User: The target is an FkbM family methyltransferase from Helicobacter: MIDCGAYDGDTCLEFVRYVPEYEKIYALEPDSKLVPQLIENTKHLRCEVIPKGASHTKEIIYFAEENSGTSRISENNGIALEYDSIDNILKTNSMNMGGGHKNNSKPVSFIKIDIEGGELNALKGAKETITTYRPKLAICMYHRREDFITLPQFILSLNPHYKLYLRNRNPLAEDTILFAINDT

The starting binder is a nanobody: DVQLVESGGGLVQPGGSLRLSCAASGFTISDYHMSWFRQAPGKEREFIGAIIHNGIITYYAVSEKGRFTISRDNSKNTLYLQMNSLRPEDTAVYYCAAIDPKSRYIRESSVDYWGQGTLVTVSS

Here is the predicted structure of the unmutated complex.
Amino acid sequence: MIDCGAYDGDTCLEFVRYVPEYEKIYALEPDSKLVPQLIENTKHLRCEVIPKGASHTKEIIYFAEENSGTSRISENNGIALEYDSIDNILKTNSMNMGGGHKNNSKPVSFIKIDIEGGELNALKGAKETITTYRPKLAICMYHRREDFITLPQFILSLNPHYKLYLRNRNPLAEDTILFAINDT
Amino acid sequence: DVQLVESGGGLVQPGGSLRLSCAASGFTISDYHMSWFRQAPGKEREFIGAIIHNGIITYYAVSEKGRFTISRDNSKNTLYLQMNSLRPEDTAVYYCAAIDPKSRYIRESSVDYWGQGTLVTVSS
């Protein structure tokens, strides 16, 4: 499983309850303030915490710190958040785990994406993984207006056999999740 | 005068199949997101699925689990729902709906036009 936008590990913990025979979780979280809690909450799982966000390519994005706690000092030193593609992250971790053998790589069965409007770029960076393994996808569709069209269009361009499902958790809230399941 | 007319409902055995049609008049269905909803006795109306106005993207409710297929025929201005492996729980009034093409929400509150509904009964 790949969890993009892992936050405190809640999705990782839920996944293990429903799929106890899982092999490994990659939990991606670029915010260094969240990573210690994420590690603590997932330390009993077969989970590798990766302190990077998912994007279409490797990049570093600088953010100013929140002003509420530091009285404008945040402008002097931006916080660098690391981003990378899922394809590159998996390639790097496969090599570090004593192989670099793509034929010996574990299949990716599930990808969750909840990254505050970066969902399309994360999908673009997972093009090889999605094309090769045809994982189930769970993607938040409420961060950008265009997500309703552009996310499923991109998914179907990679594999037209994906069947698309919507779940609205709250009829009064903008809380729509797209599930894409390969229909073979 | 805008009208949606559902047809093809009726009594069917469990495990059977049924195809519903929705003929539209007074507007062009390819200008709207077209959707199916259903209402079982004593329950709220629920989303089944939708085909987006561009005709490329089709969405389904997670609960239908791959049993249903939505299609349309623009030359006949008609929406279809193919239902397979029917169960007694699928007994409901089935409604055709047209949703504003500018909506990013596929839900009951986004519906501009409703059909009258057609009853599907799944019983032995």

Where do they meet?

Reply: All structures and binding outcomes here are computed, not measured. Numbering runs sequentially along each chain, with no antibody scheme.

The site includes target helix residues R145, F148, I149, P152 and Q153, and a strand around L164 and L166. The binder's CDR2 lies across both, framework residue Y60 makes backbone hydrogen bonds with the strand, and CDR3 reaches target R145, A173 and E174. This design is the first baseline.

User: What happens with I57→T, R104→N and I106→L together in the binder?

Reply: I57 rests against target I149, P152 and Q153, R104 touches R145 and forms a salt bridge with E174, and I106 meets F148 and L166. The variant is predicted to bind much more weakly. It has no reliable pose, and no single swap can be blamed.

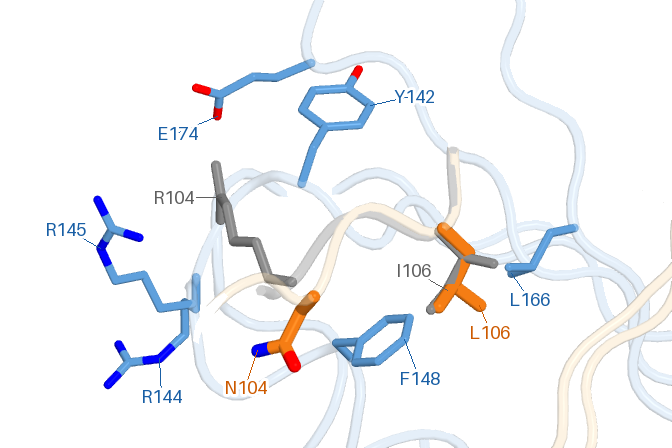
R104→N and I106→L overlaid on the baseline pose near target R145, F148, L166 and E174, with old side chains gray, new ones orange and target residues blue. Dashes in these pictures mark polar contacts in a single prediction; only those that persist from model to model count as bonds in the text.

User: And I57→F alone?

Reply: This puts an aromatic ring where isoleucine meets target I149, P152 and Q153. Predicted binding is greatly reduced, and the binder's placement becomes uncertain. Both side chains are hydrophobic, so this spot probably selects for size and shape too.

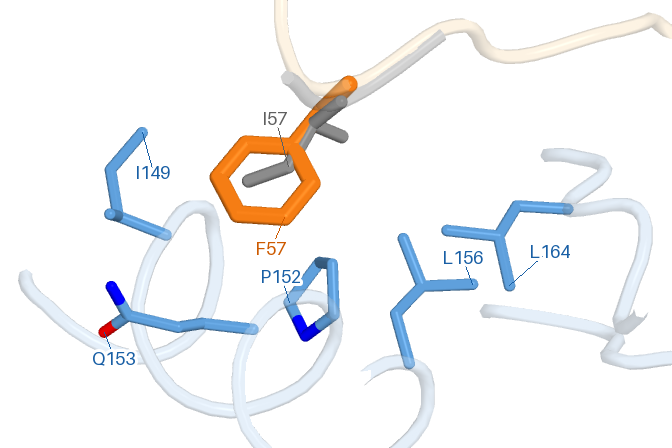
I57→F beside target I149, P152 and Q153.

User: What about T58→V?

Reply: T58, in CDR2, only grazes target L164. Predicted binding is essentially unchanged, so the baseline keeps threonine. Valine grazes L164 too, while binder Y59 gains contact with target M141 and binder R104 loses its salt bridge. The threonine hydroxyl seems dispensable.

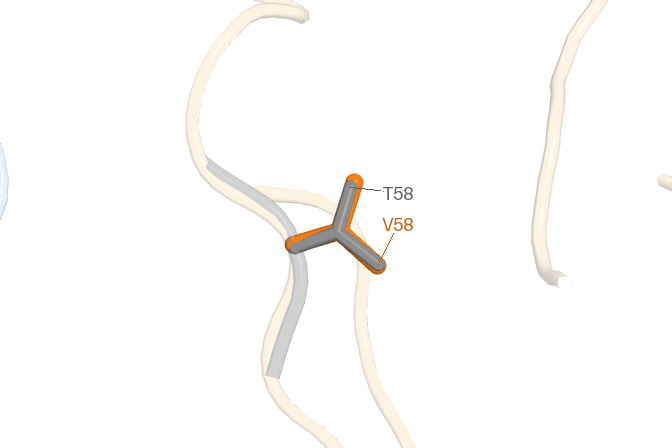
T58→V, with no target residue near enough to draw.

User: And T58→S?

Reply: Serine keeps the hydroxyl but drops the methyl group of the threonine that brushes target L164. This variant is predicted to bind more weakly, with no dependable pose. Since valine is tolerated, a branched side chain may help hold CDR2 in shape.

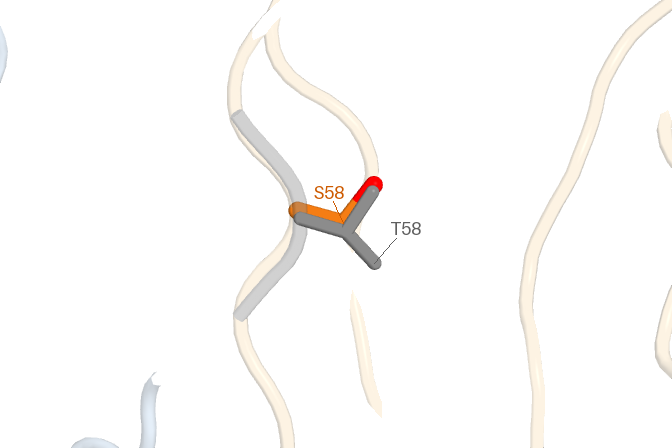
T58→S, with no target residue within drawing range.

User: What do I56→E, R104→K and I106→L do?

Reply: I56, in CDR2, lightly touches target L156. In CDR3, R104 lies by target R145 and E174, and I106 against F148 and L166. Together the swaps are predicted to weaken binding. The new contacts are uncertain, so they cannot show which swap is responsible.

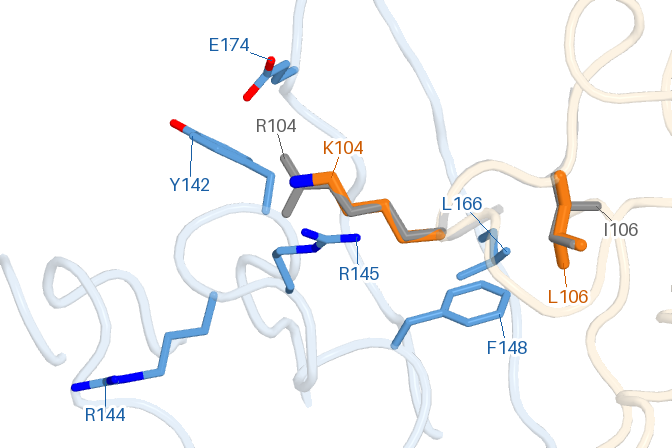
R104→K and I106→L near target R145, F148, L166 and E174.

User: How about H33→N, I57→E and S109→E?

Reply: H33, in CDR1, leans on target F148, I57 covers the patch around P152, and S109, in CDR3, has no consistent partner. Predicted binding is sharply reduced, and no trustworthy pose emerges. A charge on the largely nonpolar patch under position 57 could be costly, though that swap is not isolated.

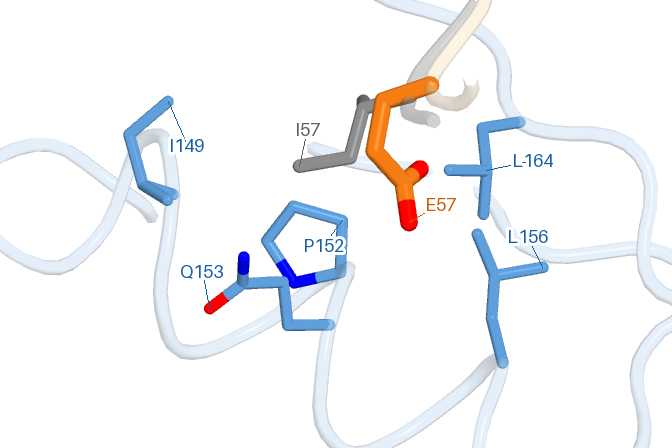
I57→E overlaid on the baseline pose, beside target I149, P152 and Q153.

User: What does R104→N do by itself?

Reply: It removes the arginine that touches target R145 and pairs with E174. The variant is predicted to bind more tightly and becomes the baseline. N104 still touches R145. Binder Y105 loses its hydrogen bond and packing with target E174, while binder V62 gains a backbone hydrogen bond with target L166.

A short, neutral residue may avoid repulsion from R145, outweighing the lost salt bridge. This also suggests that the earlier triple containing R104→N suffered from one or both of its other swaps.

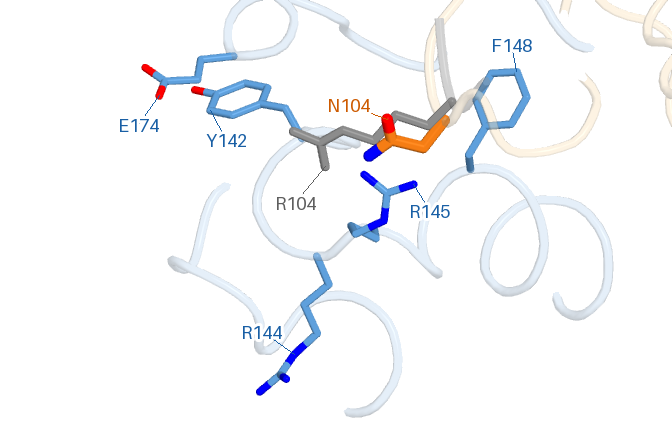
R104→N near target R144, R145, F148 and E174.

User: From there, what about N104→P?

Reply: N104 sits against target R145. With proline, predicted binding is reduced. The R145 contact persists, so the contacts do not explain the drop. Proline may restrict the CDR3 backbone unfavorably.

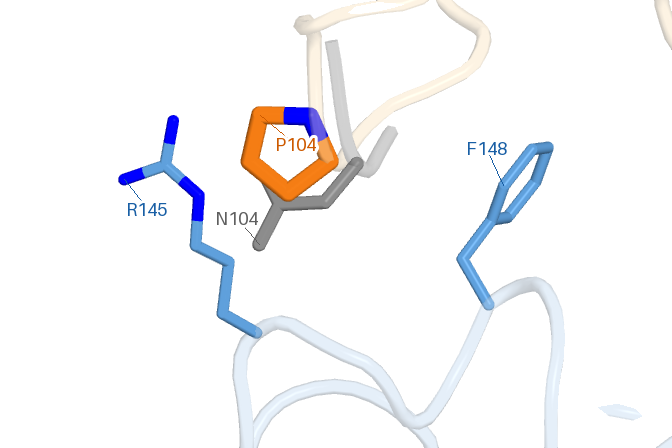
N104→P beside target R145 and F148.

User: And N104→K?

Reply: The neutral amide next to target R145 becomes a long, positive side chain. This is predicted to weaken binding greatly, leaving the pose unresolved. Lysine and arginine both fare worse than asparagine, which fits repulsion from R145.

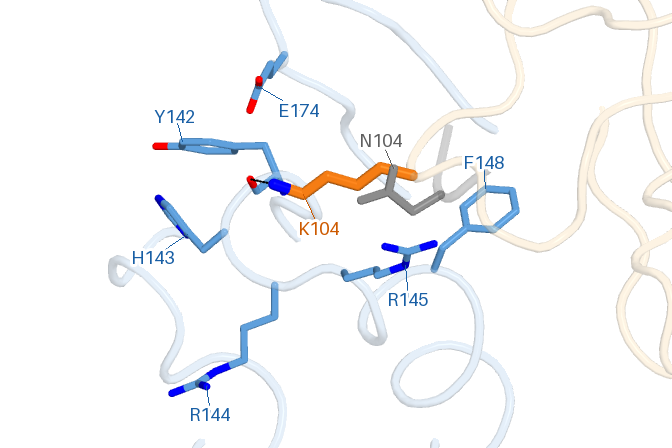
N104→K near target R144, R145, F148 and E174.

User: What happens with Y59→R?

Reply: Y59, in CDR2, nestles among target M141, F148, P152, L164, L166 and L178, and hydrogen-bonds to the F148 backbone. The arginine variant is predicted to bind far more weakly and cannot be placed reliably. A flexible, charged side chain is probably a poor substitute for a ring that fills a hydrophobic pocket and anchors its hydroxyl there.

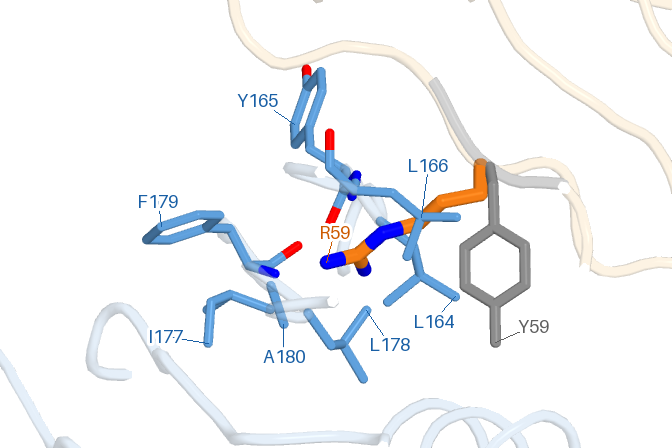
Y59→R overlaid on the baseline pose, near target L164, L166 and L178.

User: And H33→N on its own?

Reply: H33 contacts target F148. Predicted binding is reduced by this swap. Asparagine makes no lasting target contact, suggesting that the histidine ring provides useful packing that the smaller amide cannot.

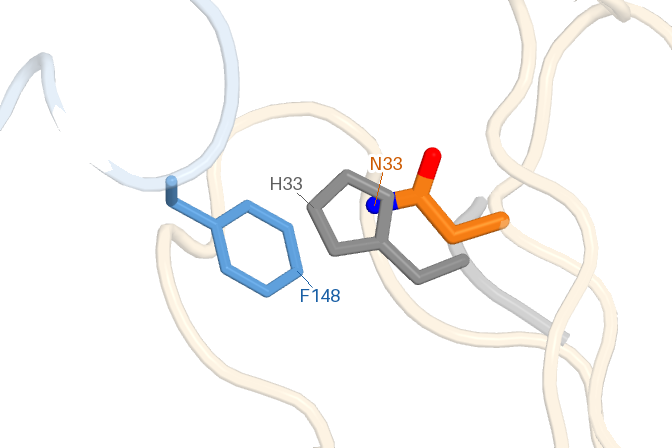
H33→N beside target F148.

User: What about I52→L?

Reply: I52, in CDR2, also lies against target F148. Predicted binding stays about the same, and the baseline retains isoleucine. Leucine keeps the contact, so either aliphatic shape appears to serve.

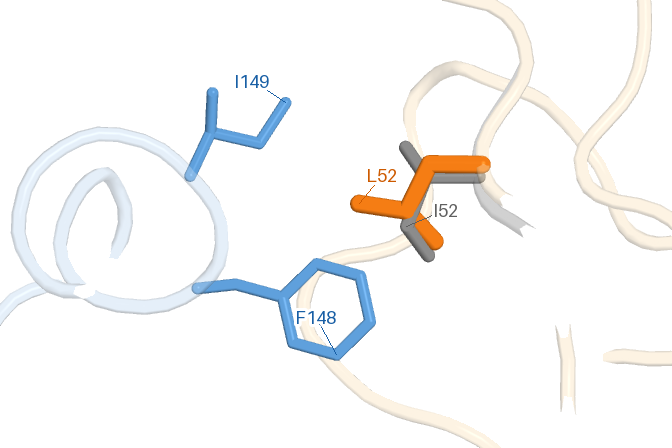
I52→L beside target F148 and I149.

User: How do H33→N, I57→N and S109→G fare together?

Reply: H33 touches target F148, I57 meets I149, P152 and Q153, and S109 has no regular contact. The combination is predicted to bind much more weakly, with no settled pose. H33→N alone costs less, so the other swaps probably add to the loss, plausibly through a polar residue at 57.

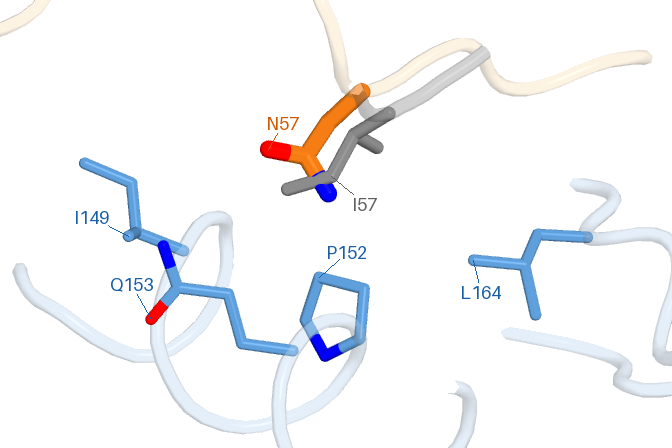
I57→N near target I149, P152, Q153 and L164.

User: What about K102→D, Y105→H and R107→V?

Reply: All are in CDR3. In the baseline, K102 has a backbone hydrogen bond with target R145, Y105 skims F148, and R107 rests on P171 and hydrogen-bonds to its backbone. Predicted binding is improved, and all three swaps enter the baseline.

D102 keeps the bond to R145, while H105 and V107 both settle against target A173. A less positive loop may suit the area around R145, and smaller side chains may fit better by A173, but no swap can be credited individually.

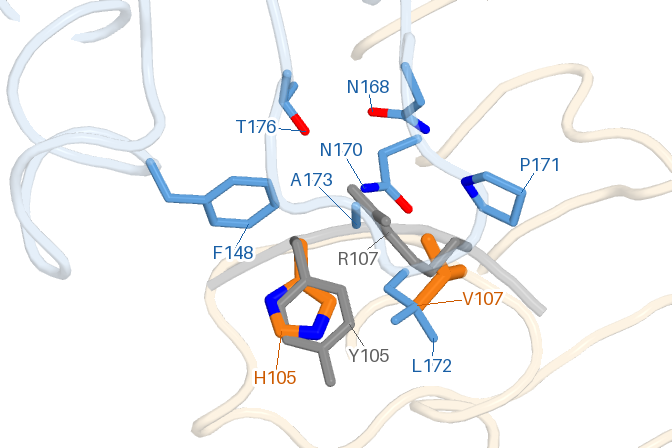
R107→V and Y105→H near target F148, P171 and A173.

User: And I57→N, Y59→H and N104→E?

Reply: I57 covers target I149, P152 and Q153, Y59 fills the hydrophobic pocket, and N104 now touches both R145 and F148. Predicted binding is greatly reduced, so the baseline stands. No pose is dependable. Lost hydrophobic packing in CDR2 is a plausible cause, and the effect of E104 cannot be separated.

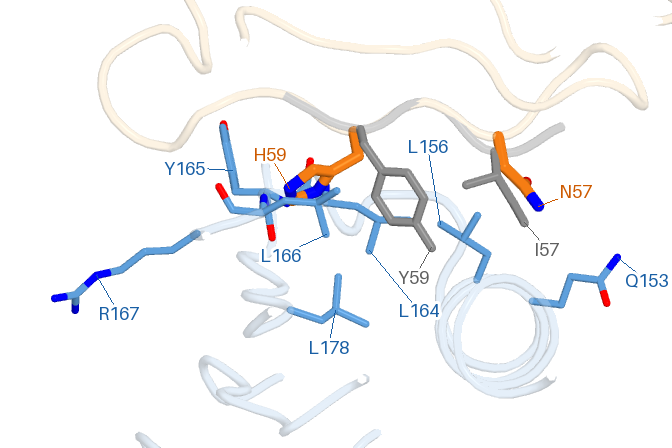
Y59→H and I57→N overlaid on the baseline pose, near target Q153, L164, L166 and L178.

User: Which design is best overall?

Reply: The one carrying K102→D, R104→N, Y105→H and R107→V: DVQLVESGGGLVQPGGSLRLSCAASGFTISDYHMSWFRQAPGKEREFIGAIIHNGIITYYAVSEKGRFTISRDNSKNTLYLQMNSLRPEDTAVYYCAAIDPDSNHIVESSVDYWGQGTLVTVSS

It is predicted to bind much more tightly than the start, with moderate confidence in the modelled interface.

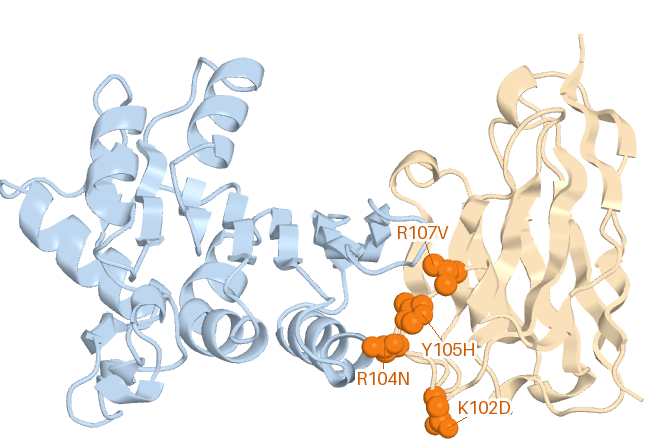
The final complex, with the target pale blue, the binder pale orange and side chains that differ from the start as orange spheres.

User: What does this target want from a binder?

Reply: The predictions favor a hydrophobic CDR2 core, with tyrosine at 59 in the pocket between helix and strand, and isoleucine at 57 against target I149, P152 and Q153. Binder H33, I106 and either isoleucine or leucine at 52 surround target F148. Binder Y60 and V62 pair with the target strand through their backbones, and position 58 suits branched threonine or valine.

In CDR3, they favor less positive charge: asparagine at 104 beside target R145, plus D102, H105 and V107 as a set.

They disfavor phenylalanine at 57, arginine at 59, serine at 58, asparagine at 33, and proline or a positive side chain at 104. Polar or charged residues at 57 also look risky, though they appear only alongside other swaps.